Side-chain chemistry of a minibinder against an HMA domain

A protein surface that mixes carboxylates, exposed backbone and small nonpolar patches poses a chemical problem: its polar groups are well solvated, and a binder must compensate for any water it displaces. Our target, an HMA domain-containing protein, presents such a site across its helices and loops.

The target sequence is: MGEIRYSVPDISCGHCVQAIGGEVGRVPGVSAVDVDVDTRTVTVRGEGLDDAALRAAIDEAGYEIAG

The starting binder, a 94-residue minibinder, is: SRAEQLRLVEIFRVEKLKVLKEIRKNPLSAKQIVSILDRFHNLVMFLLSEANSETREILRYHYSRMQENVLIHYEGSEAYEPVAAFFKRTAKQQ

Predicted starting complex, target first:
Amino acid sequence: MGEIRYSVPDISCGHCVQAIGGEVGRVPGVSAVDVDVDTRTVTVRGEGLDDAALRAAIDEAGYEIAG
Amino acid sequence: SRAEQLRLVEIFRVEKLKVLKEIRKNPLSAKQIVSILDRFHNLVMFLLSEANSETREILRYHYSRMQENVLIHYEGSEAYEPVAAFFKRTAKQQ
Repeated sequence: MGEIRYSVPDISCGHCVQAIGGEVGRVPGVSAVDVDVDTRTVTVRGEGLDDAALRAAIDEAGYEIAG
Repeated sequence: SRAEQLRLVEIFRVEKLKVLKEIRKNPLSAKQIVSILDRFHNLVMFLLSEANSETREILRYHYSRMQENVLIHYEGSEAYEPVAAFFKRTAKQQ
């Protein structure tokens, strides 16, 4: 079981959890997505996690990942 | 060329992020939101006119995902119905 964490400074409030969770949850191997609005982080847990695919999913939801 | 086709997808991605940032961060009326989305829709129509069949499918997919994510953002808001109506009205143009 692996975990990858992303800094997403544009997370504000409201519906970002549903949008990011929906797109990231479609990526093969993802078992859990945690979006923390206070720390502006997305934590992804699963097996065989593909970093490029996860980044593309966050971009699909319309959010930029900090370097 | 293949490079030109990839550029169309990148233009879409960059402009999509700008639009989403604008509508999510600013207190806009429903009318203002639809106006911004309409200008972006016109860009998408231009990109589709320049795209080959493979690139058009890619652009349509990403545009449909963007529309879903916009609707998620406005759930429970006065803007939801005007935005949903706008997307329904323009769907056949794609």

All structures and effects on binding described here come from computed models of the complex, not from measurements. At the start, helix 1 of the binder lies along the target's stretch from Asp59 to Tyr63 and reaches Asp10, while helix 3 meets target Gln18, Ala19, Glu23 and Glu60. Each design makes one mutation in the current lead, the best binder so far.

We begin with lysine 16 to arginine, in binder helix 1, which is predicted to strengthen binding. Lys16 forms a salt bridge with target Asp59 and a hydrogen bond to its backbone. Arg16 gives up that hydrogen bond but pairs with both Asp59 and Glu60 and rests against Glu60, while binder Arg24 loses a hydrogen bond to the backbone of target Ala61. In this setting, the broad guanidinium group may help by spanning neighboring carboxylates. This design becomes the current lead.

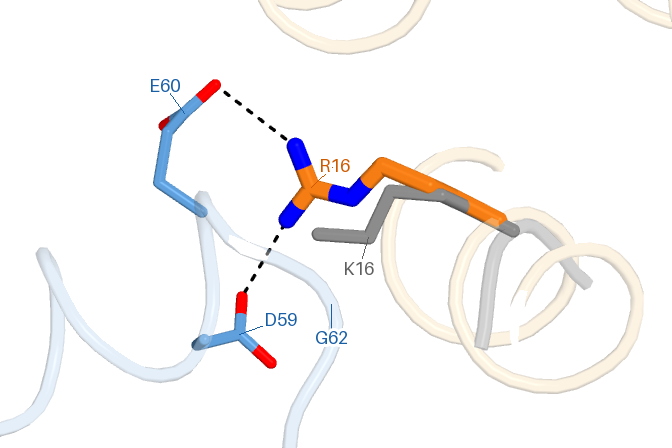
Lysine 16 to arginine, with the old side chain in gray, the new one in orange, and target Asp59, Glu60 and Gly62 in blue. The close-ups each come from a single predicted structure, whose polar contacts are dashed; the text goes by what most predictions agree on, which may be fewer bonds.

Changing arginine 24 to tryptophan, further along helix 1, gives a predicted loss. Arg24 donates a hydrogen bond to the backbone of target Gly62 and lies against Tyr63. Tryptophan stays against Tyr63 and hydrogen-bonds to it, but this apparently does not repay the loss of the backbone bond and the positive charge. Arg24 stays.

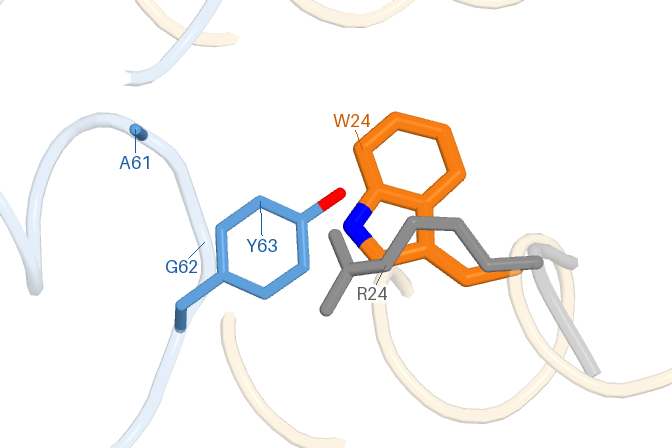
Arginine 24 to tryptophan, beside target Ala61, Gly62 and Tyr63.

Glutamate 75 to threonine, in a binder loop, leaves predicted binding about the same. Glu75 only grazes target His15 and Gln18, and Thr75 only grazes His15, so there seems little to gain or lose. The mutation is not kept.

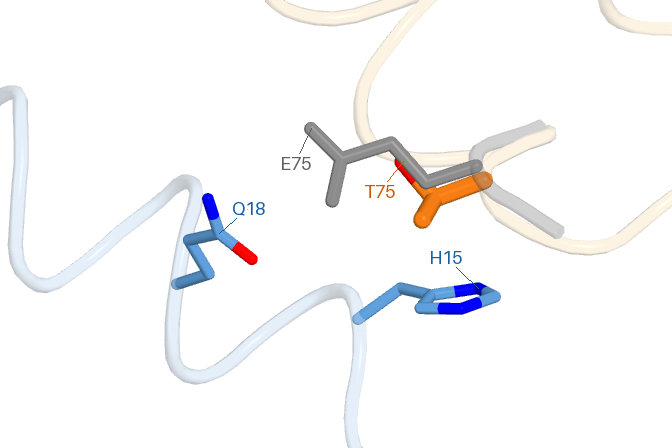
Glutamate 75 to threonine, with target His15 and Gln18.

With histidine 73 to leucine, in helix 3, predicted binding is stronger. A backbone hydrogen bond links His73 to target His15, whereas Leu73 hardly reaches that residue, so the local contacts do not explain the result. The benefit may be indirect: binder Arg24 gains a salt bridge with target Asp10, and binder Ile72 settles against target Ala19. Leu73 joins Arg16 in the current lead.

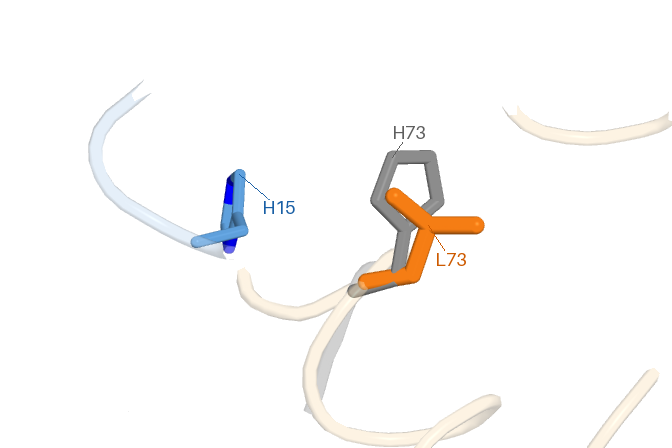
Histidine 73 to leucine, with target His15.

Arginine 24 to asparagine is predicted to weaken binding greatly. The arginine now ties together target Asp10, the Gly62 backbone and Tyr63. Asparagine, short and neutral, makes only glancing contact with Asp10, Ser12 and Tyr63. Binder Leu17 also loses its packing with Tyr63, as does binder Ile72 with Ala19. Polarity alone seems insufficient here, and the current lead stands.

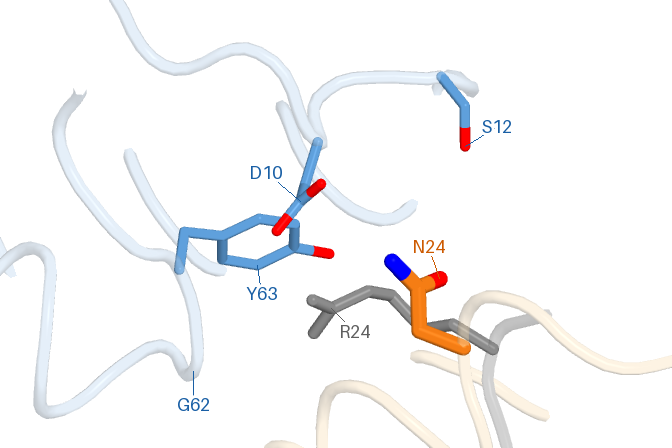
Arginine 24 to asparagine, near target Asp10, Ser12, Gly62 and Tyr63.

Leucine 17 to aspartate, in helix 1, brings a large predicted loss. Leu17 covers target Gly62, Tyr63 and Glu64, while aspartate puts a negative charge near target Asp59 and Glu64. Binder Leu20 also comes away from Gly62, and binder Lys21 loses its salt bridge with target Asp10. Repulsion and lost packing probably both contribute, so Leu17 remains.

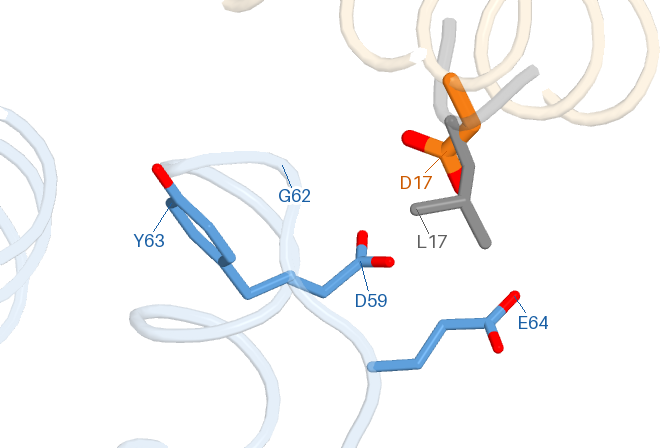
Leucine 17 to aspartate, with target Asp59, Gly62, Tyr63 and Glu64.

Tyrosine 61 to arginine, in helix 3, is predicted to be harmless, with no clear gain. Binder Tyr61 hydrogen-bonds to target Arg26, and its replacement finds no lasting partner. That bond appears dispensable, perhaps because water serves about as well. The current lead keeps tyrosine.

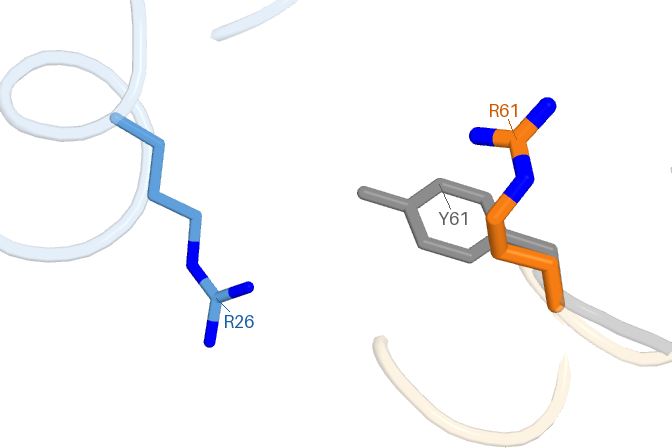
Tyrosine 61 to arginine, with target Arg26.

After arginine 16 to phenylalanine, predicted binding is much weaker. The ring lies against target Glu60 and Gly62 but cannot replace the salt bridges with Asp59 and Glu60, and binder Arg13 loses its packing against Asp59. Covering a carboxylate without offering a countercharge is likely to be costly. The design is set aside.

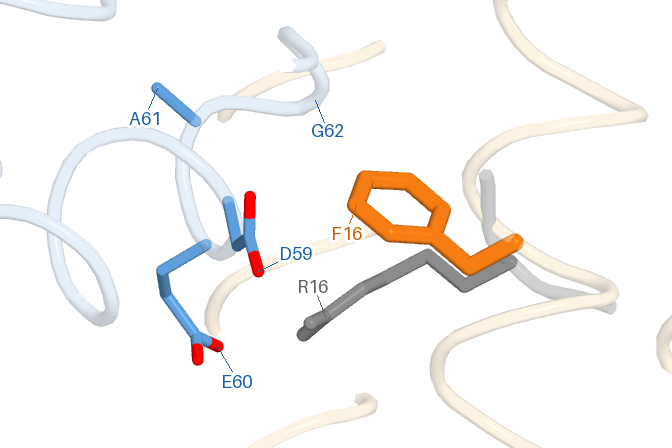
Arginine 16 to phenylalanine, beside target Asp59, Glu60, Ala61 and Gly62.

Returning arginine 16 to lysine makes little difference to predicted binding. Lysine lets go of target Glu60, keeps the Asp59 salt bridge and recovers the hydrogen bond to that residue's backbone, while binder Lys21 gains packing with target Glu64. Arginine's earlier advantage does not reappear in this background, which suggests that positive charge matters more than the group carrying it. Arg16 is retained.

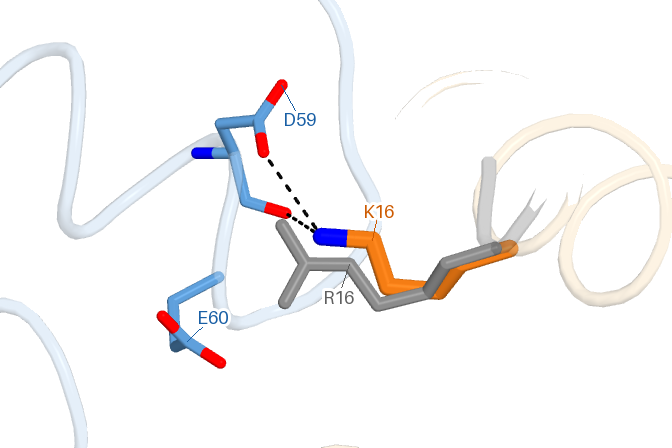
Arginine 16 to lysine, with target Asp59 and Glu60.

Leucine 20 to serine, in helix 1, is predicted to be roughly neutral. Both residues sit against target Gly62, and binder Lys21 trades its salt bridge with target Asp10 for packing with Glu64. Leucine's bulk does not seem necessary to maintain the glycine contact, but serine is not carried forward.

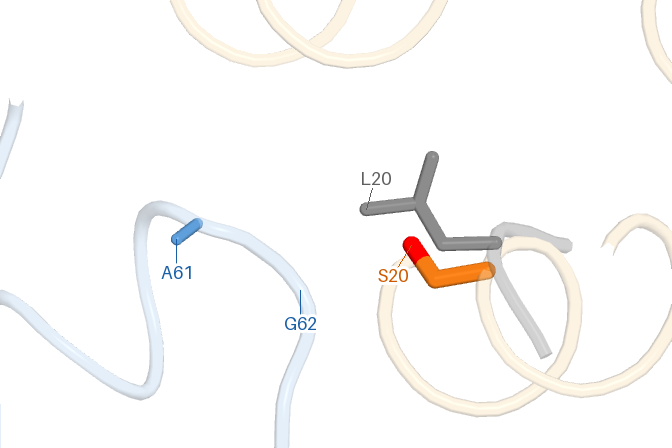
Leucine 20 to serine, with target Ala61 and Gly62.

Lysine 21 to asparagine, also in helix 1, is predicted to be very harmful. Lys21 forms salt bridges with target Asp10 and Glu64, whereas Asn21 merely brushes Asp10. Binder Arg24 loses its own pairing with Asp10 as well. A long, positive side chain appears to be needed to reach these loop carboxylates, and Lys21 stays.

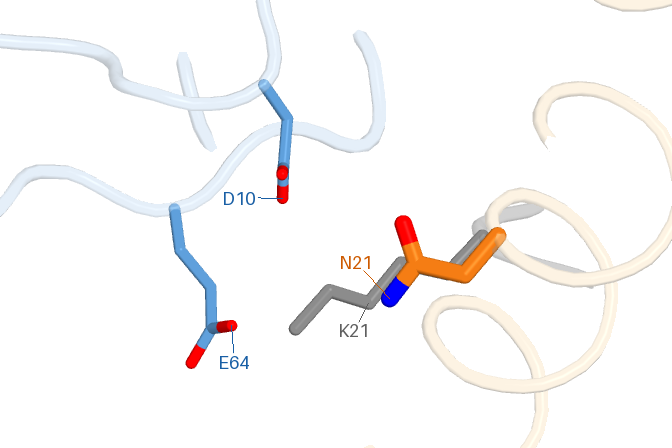
Lysine 21 to asparagine, with target Asp10 and Glu64.

Arginine 16 to leucine makes predicted binding far weaker. The modelled complex is too uncertain to show what leucine touches. Losing the charge that pairs with target Asp59 and Glu60 is a plausible cause, consistent with both phenylalanine and lysine at this position. The current lead is unchanged.

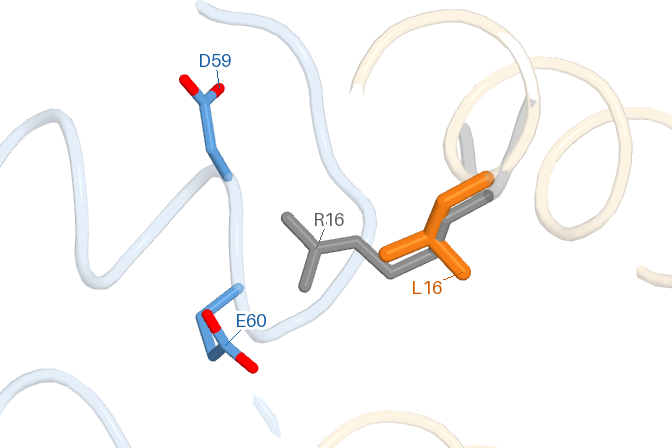
Arginine 16 to leucine, with target Asp59 and Glu60.

For arginine 24 to alanine, the result is a large predicted loss. A methyl group holds no stable contact with the target, so the Asp10 salt bridge, the Gly62 backbone bond and the Tyr63 packing all disappear. Taken with tryptophan and asparagine, this suggests that the position depends on arginine's combination of reach, charge and hydrogen-bond donors. Arg24 is kept.

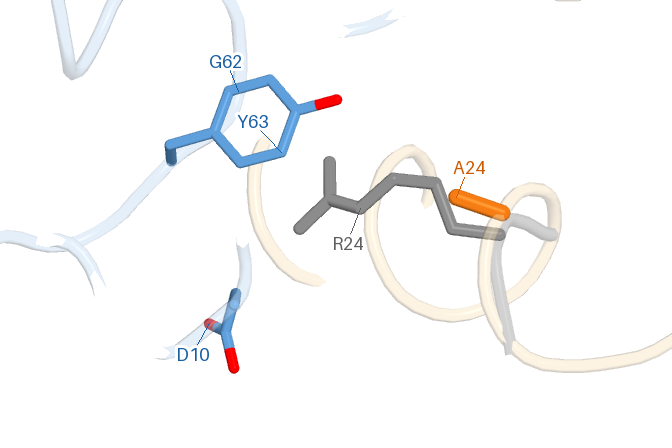
Arginine 24 to alanine, near target Asp10, Gly62 and Tyr63.

Leucine 20 to phenylalanine is predicted to be helpful. Like leucine, Phe20 rests on target Gly62, and new packing appears between binder Lys21 and target Glu64 and between binder Ile72 and target His15. Glycine leaves the backbone accessible, and a flat ring may cover it better than either leucine or serine does. This design becomes the current lead.

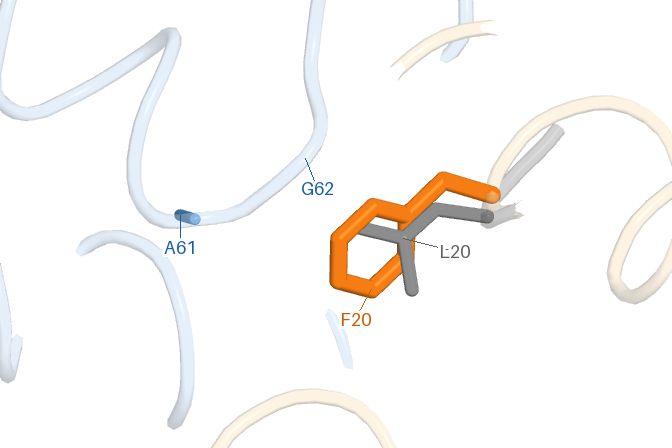
Leucine 20 to phenylalanine, with target Ala61 and Gly62.

Returning leucine 73 to histidine leaves predicted binding essentially unchanged. A marginal contact with target His15 gives way to the original backbone hydrogen bond. Leucine's earlier benefit therefore seems to depend on the rest of the binder. The current lead retains Leu73.

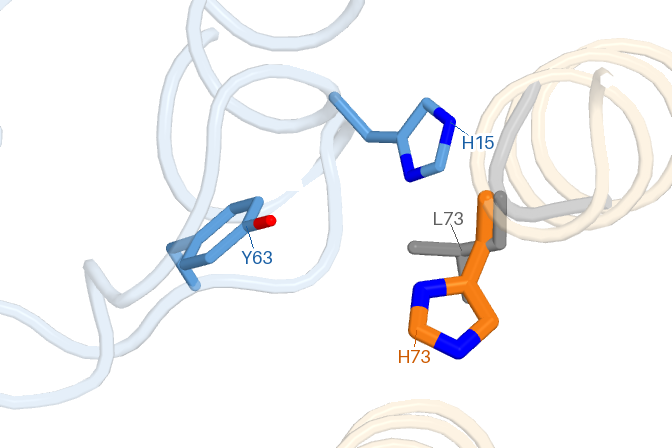
Leucine 73 to histidine, with target His15 and Tyr63.

Arginine 16 to lysine, now alongside Phe20, brings no clear predicted gain or loss. Lysine again exchanges the salt bridge with target Glu60 for a hydrogen bond to the Asp59 backbone. Binder Leu17 gains packing with target Asp59 and Gly62, and binder Asn69 with target Ala61, while binder Lys21 loses its pairing with Asp10. These changes may roughly cancel, and Arg16 stays.

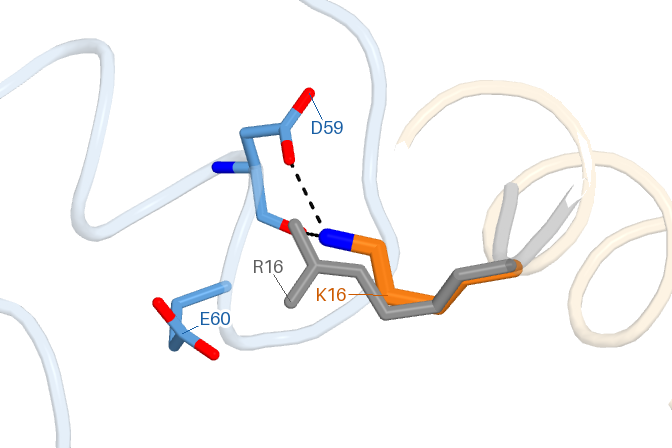
Arginine 16 to lysine, beside target Asp59 and Glu60.

The best design overall combines lysine 16 to arginine, leucine 20 to phenylalanine and histidine 73 to leucine. Its predicted binding is far stronger than that of the starting binder, and its interface is modelled with confidence.

Its sequence is: SRAEQLRLVEIFRVERLKVFKEIRKNPLSAKQIVSILDRFHNLVMFLLSEANSETREILRYHYSRMQENVLILYEGSEAYEPVAAFFKRTAKQQ

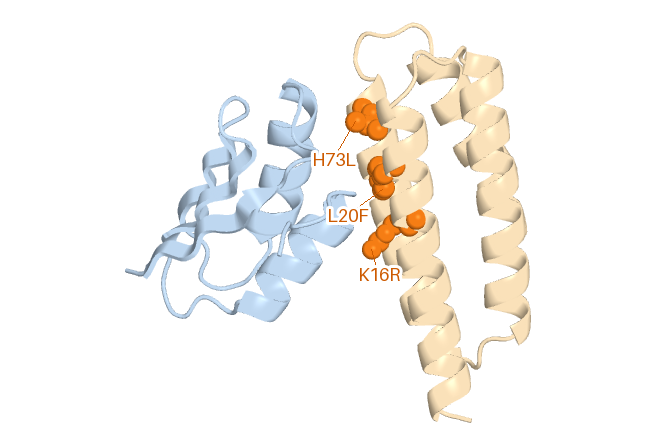
The whole final complex, with the target in pale blue, the binder in pale orange, and side chains that differ from the start as orange spheres.

Against this target, the predictions favor long, positive side chains along binder helix 1. Position 16 takes arginine or lysine beside target Asp59 and Glu60, Lys21 reaches target Asp10 and Glu64, and Arg24 engages Asp10, the Gly62 backbone and Tyr63. Between these charges they favor nonpolar packing, with leucine at 17 against Tyr63 and Glu64 and phenylalanine at 20 over Gly62.

Binder Arg13 adds a salt bridge with target Asp59. In helix 3, His62, Arg65 and Asn69 supply polar partners for target Glu23 and Glu60, and Ile72 lies against His15, Gln18 and Ala19, although no mutation tests these binder residues. Positions 61, 73 and 75 appear more tolerant, with leucine at 73 helping in only one background. The predictions argue against an acidic residue at 17 and against uncharged replacements at 16, 21 or 24, even bulky ones that still touch the target.